The target is an ACT domain-containing protein from Eubacteriales.

Target sequence: MKKKEEKLSYYLIEASAVPKVYKKIIETKELLARDPDISIAEAVSRVGLSRSTYYKYKDSIFRFRDIDTKRPVTIHAKLVDRKGVLSGLLQLVSELGANIITINQSIPTDGIALLTLSISTQNLSVSIEELVEKAAVTDGISSFEILQG

Starting minibinder sequence: SEEPEALVDALQIFARAESTGGVPLEDVIRAVDLINRYSDSKEPFVKQLVRVLEIQLHEYVEEKLPDKYVLLKIN

Predicted complex (target, then binder):
């Protein structure tokens, strides 16, 4: 038997239109993730789902956020509010092996926007210090700092 | 070639959502469309932008539209 890689499609669905069984599959997965000692039998029982229904759907229905984001590093940066500046910074950090996790940005004040960038550094091709040095001299970046806590 | 600027523009809208007071529903829908359009991209940068947009979109819908909409990945 040949295994085929399945493509997941992404949907925004009004909450009232979501089949109850789909909600129960998601609830069961969340319960299992929160409590590593709970059995599948107990999890489906608490949710009001049969074990057979759970196995039928568990590999077909997912929450959007199944991505594992281990050990993030937080960066604060000041960006000139000009087209291409954000894109250029994101491309640079990506090319150096950083995995971007989240991006938060202020509305600009005096043409400068504050950026909070969360990244994973486990696959960096350079030291964190070299990443900072390269980002700090990038066009439109007036500061780029690792937040230590 | 891919269209990374459309993805970055969408990301910036979500990145500023707290400061602007939210994301219009049409931009939420467009973000879903962009994720679907580029989910199979082979370009490493585009793949990363799609993944970040997926995260940001999900966090926004869960925080700001919790009882109105659900985001799902379906086979």
């Amino acid at each position: 038997m040949k295994k085929k890689e399945e493509k997941l499609s992404y949907y925004l669905i009004e909450a009232s239109a979501v089949p109850k069984v789909y909600k129960k599959i998601i609830e069961t997965k969340e319960l299992l993730a929160r409590d590593p000692d709970i059995s599948i039998a107990e999890a489906v029982s608490r949710v009001g789902l049969s074990r057979s229904t759970y196995y039928k759907y568990k590999d077909s229905i997912f929450r959007f956020r199944d991505i594992d984001t281990k050990r993030p590093v937080t960066i604060h940066a000041k960006l000139v509010d000009r087209k291409g500046v954000l894109s250029g910074l994101l491309q640079l950090v990506s090319e150096l092996g950083a995995n971007i996790i989240t991006i938060n940005q202020s509305i600009p004040t005096d043409g400068i926007a504050l950026l909070t960038l969360s990244i994973s550094t486990q696959n960096l091709s350079v030291s964190i210090e070299e990443l900072v040095e390269k980002a700090a001299v990038t066009d439109g970046i007036s500061s780029f700092e690792i937040l230590q806590g | 070639s891919e269209e990374p600027e459309a993805l970055v523009d969408a990301l910036q809208i979500f990145a500023r959502a707290e400061s602007t007071g939210g994301v219009p529903l049409e931009d939420v829908i467009r973000a879903v469309d962009l994720i679907n359009r580029y989910s199979d991209s082979k370009e490493p940068f585009v793949k990363q932008l799609v993944r970040v947009l997926e995260i940001q979109l999900h966090e926004y819908v869960e925080e700001k539209l919790p009882d109105k909409y659900v985001l799902l990945k379906i086979n």

Every structure and every effect on binding described here is a computational prediction, not a measurement.

## Trial 1: Asp40Tyr

The template, meaning the best design so far, is at first the starting binder. Its loop residue Asp40 forms a salt bridge with target Lys7. What happens with tyrosine here?

Prediction: The substitution is neutral, and the template stays. Tyr40 packs against Lys7 and hydrogen-bonds to the backbone of target Leu8, which may compensate for the lost charge pair.

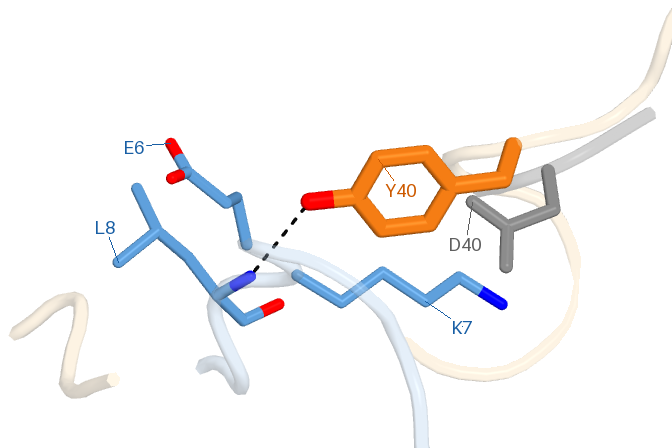
Asp40Tyr beside target Glu6, Lys7 and Leu8, with the old side chain gray, the new one orange and target residues blue. Dashes in these pictures mark polar contacts in a single prediction; a bond that most other predictions lack is treated as absent in the text.

## Trial 2: Ala15Phe

Binder Ala15, in the first helix, sits against target Ile103 and Asn104 and shares a backbone hydrogen bond with Gln105. How does phenylalanine fare in its place?

Prediction: The variant underperforms badly in silico and is dropped. No reliable bound arrangement emerges. Backbones must be close to hydrogen-bond, so there is probably too little room for a ring.

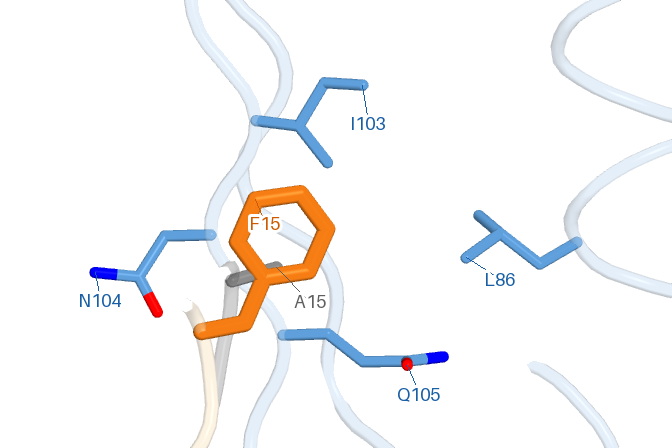
Ala15Phe with target Leu86, Ile103, Asn104 and Gln105.

## Trial 3: Asp40Trp

Binder Asp40 still pairs with target Lys7. What if tryptophan replaces it?

Prediction: The ranking hardly moves, so Asp40 remains. Trp40 lies against target Glu5, Glu6 and Lys7. With both aromatics matching aspartate, the salt bridge appears replaceable by packing.

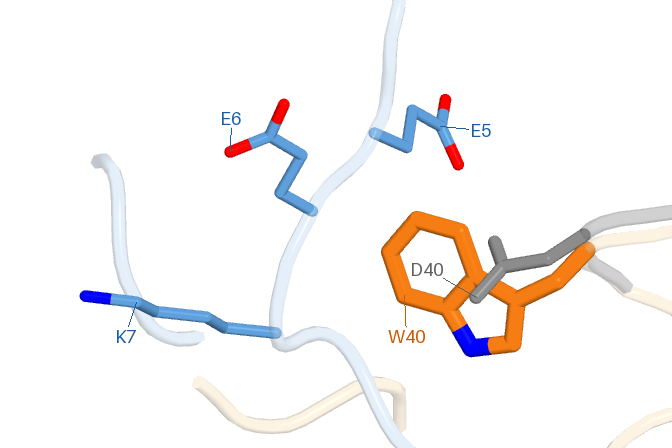
Asp40Trp with target Glu5, Glu6 and Lys7.

## Trial 4: Val70Ile

Val70, in the binder's strand, pairs its backbone with target Ile13 and touches target Ala15 and Val18. What does isoleucine's extra carbon do?

Prediction: There is no clear gain or loss, and valine stays. Ile70 has the same partners, as might be expected when one branched, strand-friendly side chain replaces another.

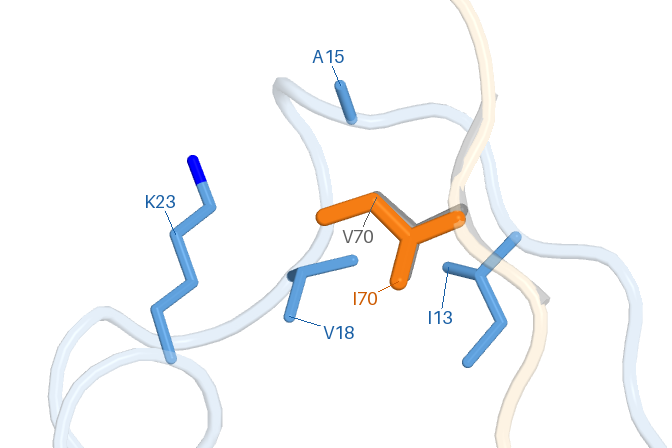
Val70Ile with target Ile13, Ala15, Val18 and Lys23.

## Trial 5: Glu62Arg

Glu62, in the binder's third helix, makes a salt bridge with target Arg63. What follows from reversing its charge?

Prediction: The reversal is neutral and is not kept. Arg62 finds no lasting partner on the target, suggesting that the original pair contributes little. Exposed salt bridges often do, because water competes for both charges.

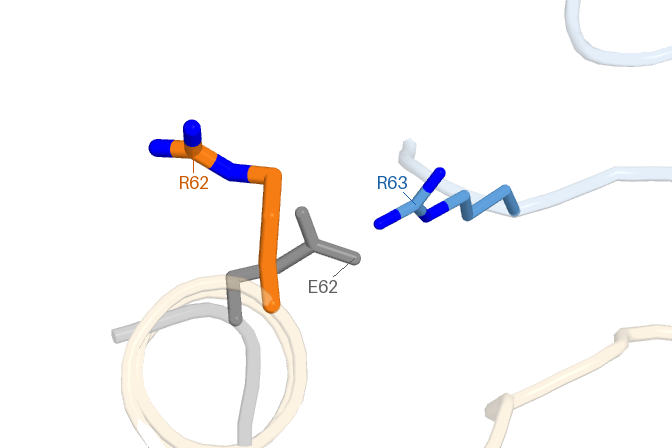
Glu62Arg with target Arg63.

## Trial 6: Lys73Arg

Binder strand residue Lys73 lies against target Leu8, Tyr10, Phe62 and Phe64, and its backbone bonds to that of Phe62. How does arginine compare?

Prediction: It ranks level with the template, which is retained. Arg73 gives up Phe64 but keeps the other contacts. Both side chains bring a charge into largely nonpolar surroundings, which may explain the tie.

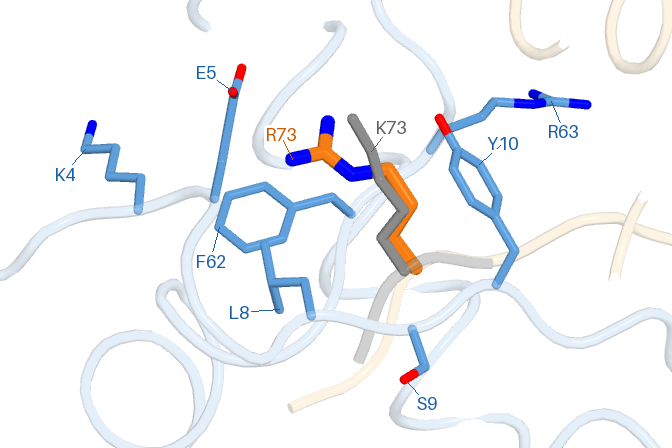
Lys73Arg with target Leu8, Ser9, Tyr10, Phe62 and Arg63 among the residues drawn.

## Trial 7: Lys68Gln

Lys68, in the loop before the binder's strand, shares a backbone hydrogen bond with target Ala15. Does it matter if glutamine removes the charge?

Prediction: The variant performs like the template in silico and is set aside. Gln68 makes the same bond, which as a main-chain contact presumably depends little on the side chain.

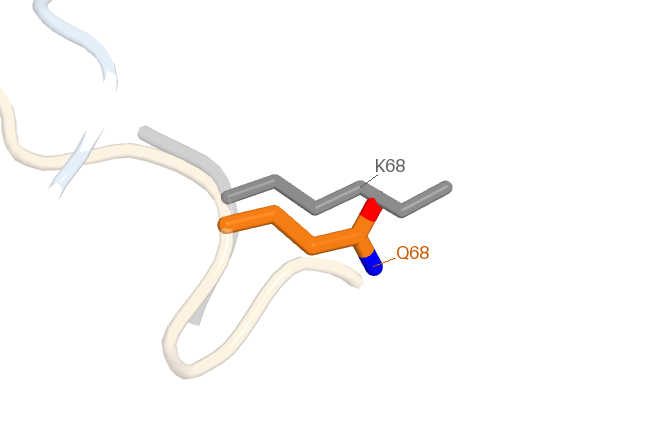
Lys68Gln, with no target residue near enough to be drawn.

## Trial 8: Glu59Tyr

Glu59, in the binder's third helix, only grazes target Thr102. What would tyrosine do here?

Prediction: The effect is neutral, and Glu59 stays. Tyr59 just brushes target Asp66, apparently exchanging one marginal contact for another.

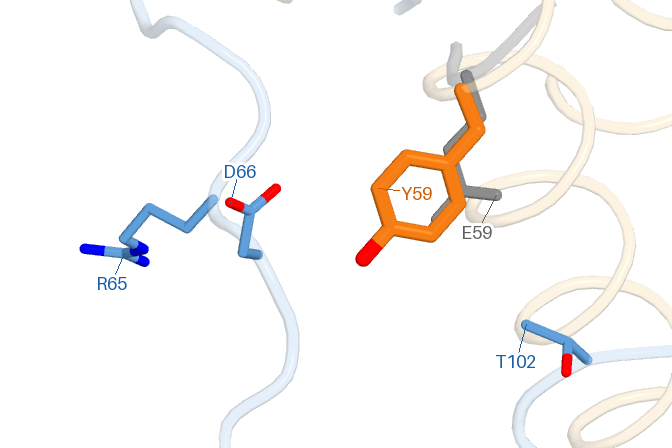
Glu59Tyr with target Arg65, Asp66 and Thr102.

## Trial 9: Leu11Lys

Leu11, in the binder's first helix, rests on target Ile103. What is the effect of lysine at this position?

Prediction: It is strongly deleterious and is discarded. The complex can no longer be modelled with confidence. A likely cause is the cost of burying a charge near target Leu86, Leu90 and Ile103, though the binder's own helix packing could also suffer.

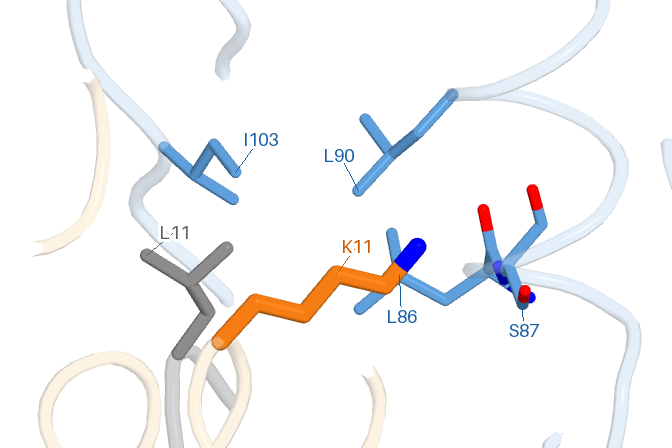
Leu11Lys laid onto the template's pose, with target Leu86, Ser87, Leu90 and Ile103.

## Trial 10: Val32Arg

Val32, in the binder's second helix, touches target Tyr10. How does a long, charged arginine fare instead?

Prediction: The variant ranks about the same, leaving the template unchanged. Arg32 contacts both Tyr10 and Tyr11 of the target. Its hydrocarbon stem may stand in for valine, but the added reach brings no predicted benefit.

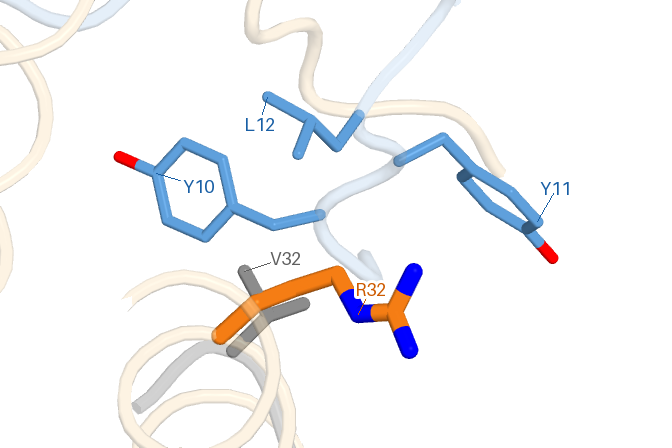
Val32Arg with target Tyr10, Tyr11 and Leu12.

## Trial 11: Ala15Tyr

Binder Ala15 nestles against target Ile103 and Asn104, its backbone bonded to Gln105. What about tyrosine, a ring with a hydroxyl?

Prediction: The result is a large predicted loss, and alanine stays. As with phenylalanine, no dependable binding geometry is found. That both rings behave alike points to size as the problem.

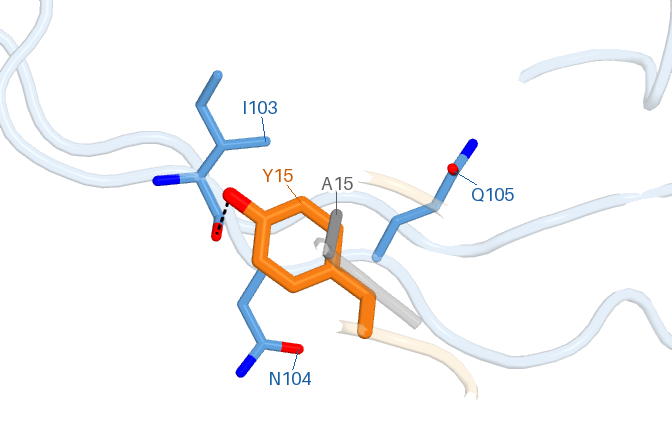
Ala15Tyr with target Ile103, Asn104 and Gln105.

## Trial 12: Arg51Lys

Arg51, in the binder's third helix, touches target Ile67 and hydrogen-bonds to the backbone of Ile100. What changes with lysine?

Prediction: The substitution is neutral and is not adopted. Lys51 has no persistent target contact, so arginine's interactions seem dispensable. Its hydrogen bond also disappears in several other neutral variants.

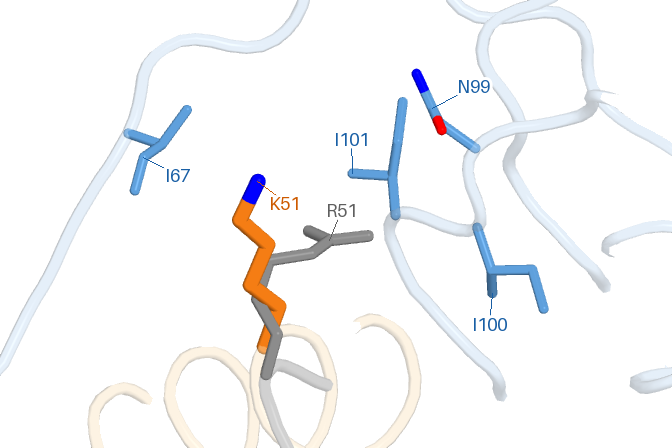
Arg51Lys with target Ile67, Asn99, Ile100 and Ile101.

## Trial 13: Asn36Leu

Asn36, in the binder's second helix, packs against target Tyr10 and hydrogen-bonds to its backbone. How does nonpolar leucine compare?

Prediction: Neither version clearly outperforms the other in silico, so Asn36 remains. Leu36 cannot make that bond but sits against target Ser9 and Tyr10, perhaps an even trade.

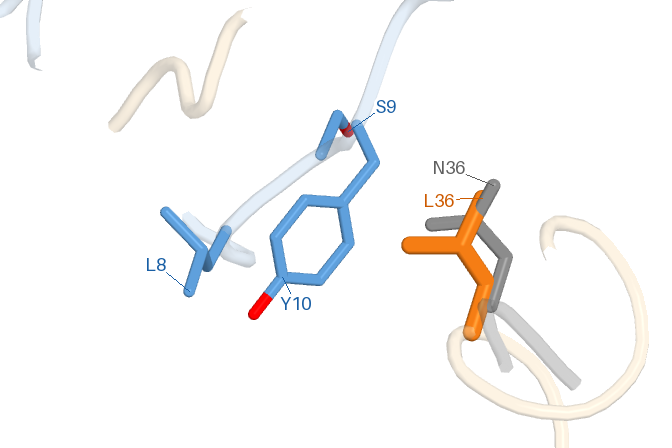
Asn36Leu with target Leu8, Ser9 and Tyr10.

## Trial 14: Ile74Asp

Ile74, near the end of the binder's strand, pairs its backbone with target Ser9 and touches Tyr11 and Ile61. What happens when it becomes an acid?

Prediction: The ranking is essentially unchanged, and isoleucine stays. Asp74 loses Ile61 but retains Tyr11 and the backbone bond. So near the chain's end, the charge can probably stay in water.

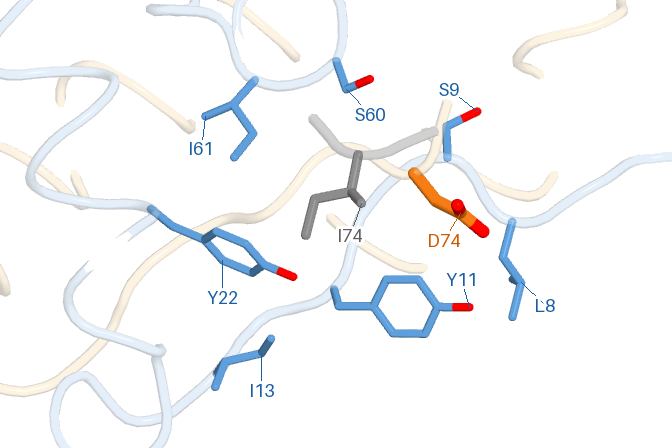
Ile74Asp with target Ser9, Tyr11, Tyr22 and Ile61 among the residues drawn.

## Trial 15: Glu59Arg

Binder Glu59 has only its glancing contact with target Thr102. What does the opposite charge do here?

Prediction: The variant outperforms the template in silico and replaces it. Arg59 forms a salt bridge with target Asp66. Since tyrosine also removed the negative charge and was neutral, the gain probably comes from arginine's positive charge and long reach.

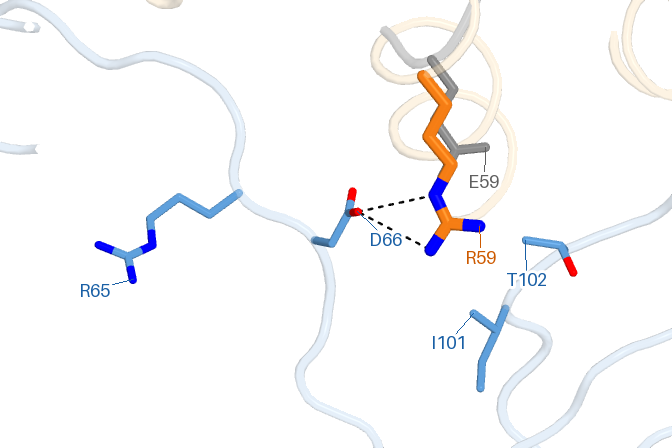
Glu59Arg with target Arg65, Asp66, Ile101 and Thr102.

## Trial 16: Lys73Leu

In the template, which now carries Arg59, binder Lys73 touches target Leu8, Tyr10 and Phe62 and pairs with the backbone of Phe62. How does leucine fare?

Prediction: It is beneficial and joins Arg59 in the template. Leu73 keeps those contacts and adds target Ser9, Phe64 and Arg65. An uncharged hydrocarbon likely suits this aromatic-rich patch better than lysine or arginine.

Nearby, binder Glu54 gains a hydrogen bond to target Tyr10 and a salt bridge to Arg65. Arg59 loses its bridge to target Asp66, so that particular pairing does not seem essential.

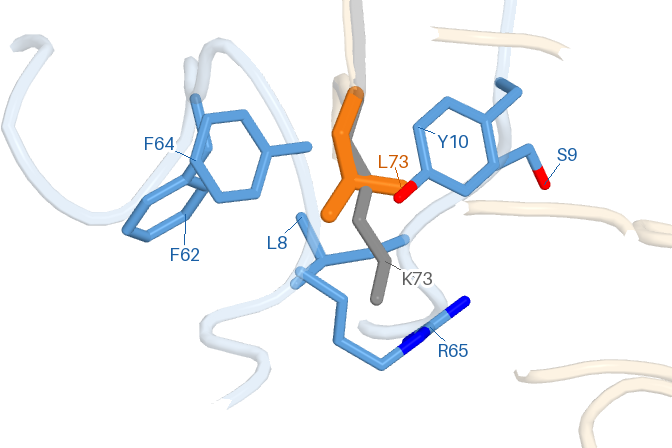
Lys73Leu with target Leu8, Ser9, Tyr10, Phe62, Phe64 and Arg65.

## Trial 17: Val61Phe

Val61, in the binder's third helix, leans on target Leu12. What comes of enlarging it to phenylalanine?

Prediction: The variant ranks far lower and is dropped. Phe61 still touches Leu12, while binder Gln48 and Gln56 slip off target Ser94 and Thr102, respectively. The ring may displace the helix, but the contacts do not explain so large a loss.

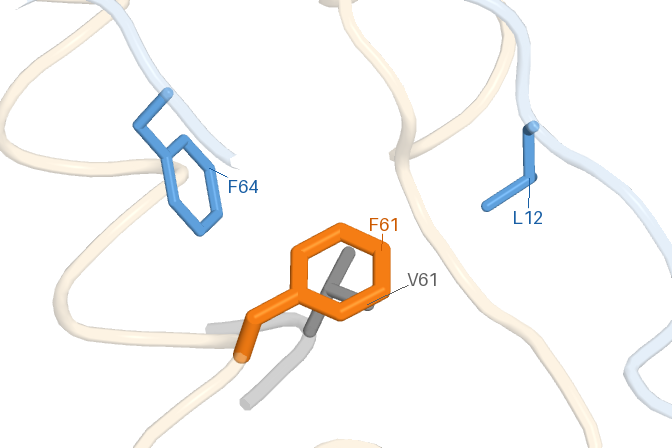
Val61Phe with target Leu12 and Phe64.

## Trial 18: Phe45Lys

Phe45, in the binder's third helix, covers Leu90, Gln91 and Ser94 on a target helix. What is the effect of lysine here?

Prediction: There is a predicted gain, and Lys45 enters the template alongside Arg59 and Leu73. It packs against target Gln91 and hydrogen-bonds to it through the binder's backbone. A flexible, charged side chain may suit this partly polar surface better than a ring.

The binder's first helix also changes partners. Asp9 gains a salt bridge with target Lys83, and Ser19 bonds to the backbone of target Gln105 and touches Ser106. Binder Val8 and Gln12 leave target Leu86, and binder Leu11 leaves Ile103. The benefit could therefore be partly indirect.

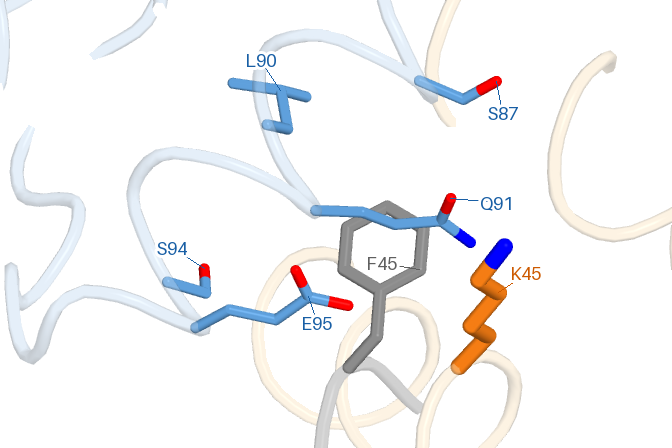
Phe45Lys with target Ser87, Leu90, Gln91, Ser94 and Glu95.

## Trial 19: Gln12Glu

Gln12, in the binder's first helix, hydrogen-bonds to target Gln105. What happens with glutamate, similar in shape but charged?

Prediction: The substitution is neutral, so glutamine stays. Glu12 loses the bond and only skims target Leu86, suggesting that this hydrogen bond adds little.

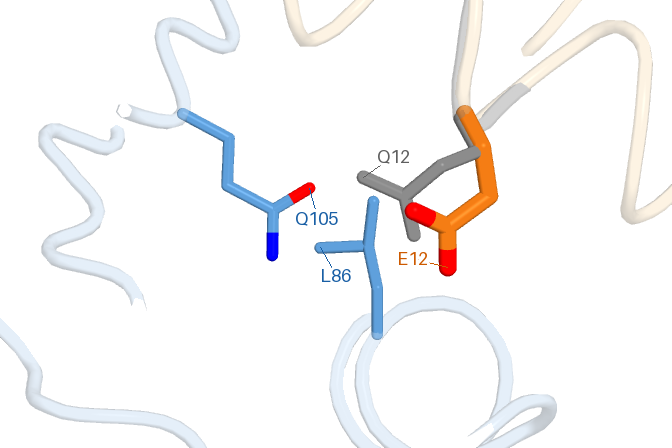
Gln12Glu with target Leu86 and Gln105.

## The resulting design

The best design is the one from trial 18, carrying Phe45Lys/Glu59Arg/Lys73Leu. It ranks far higher than the starting binder, and its interface is predicted with confidence.

Final sequence: SEEPEALVDALQIFARAESTGGVPLEDVIRAVDLINRYSDSKEPKVKQLVRVLEIQLHRYVEEKLPDKYVLLLIN

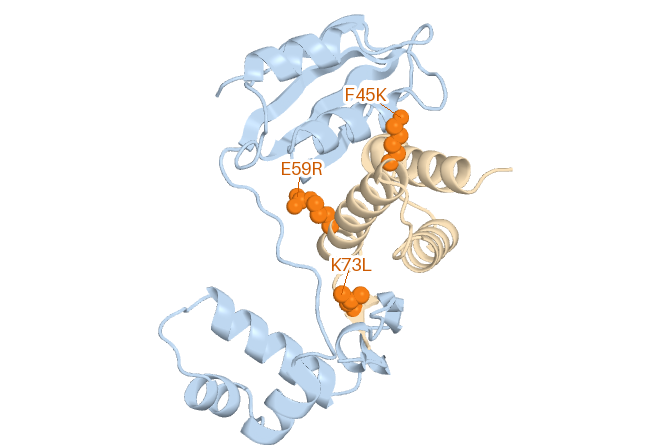
The whole final complex, with the target pale blue, the binder pale orange and the side chains that differ from the start as orange spheres.

## What this target wants

The predictions favor a binder whose strand pairs with the target's own. Binder residues 70, 72 and 74 make backbone hydrogen bonds to target Ile13, Tyr11 and Ser9, while 68, 73 and 75 bond to target Ala15, Phe62 and Ser60. Along this strand, position 73 does best with nonpolar leucine against target Leu8, Tyr10 and Phe62, and position 70 accepts valine or isoleucine.

The binder's first helix meets the target around Ile103 and Gln105. Here the models favor a small residue at 15 and a hydrophobic one at 11, although Leu11 no longer touches Ile103 in the final model. Binder Arg16, paired with target Asp81, also persists in the interface but is never varied.

In the binder's third helix, the predictions prefer compact valine at 61, lysine at 45 beside target Gln91, and arginine at 59, which ends up bonded to the backbone of target Ile101. Binder positions 12, 32, 36, 40, 51, 62, 68 and 74 tolerate the substitutions tried without gaining from them.

The changes to avoid are aromatic rings at binder position 15, phenylalanine at 61 and lysine at 11, each a large predicted loss. Overall, the predictions reward matching each side chain's size and polarity to its surroundings more than simply adding bulk or contacts.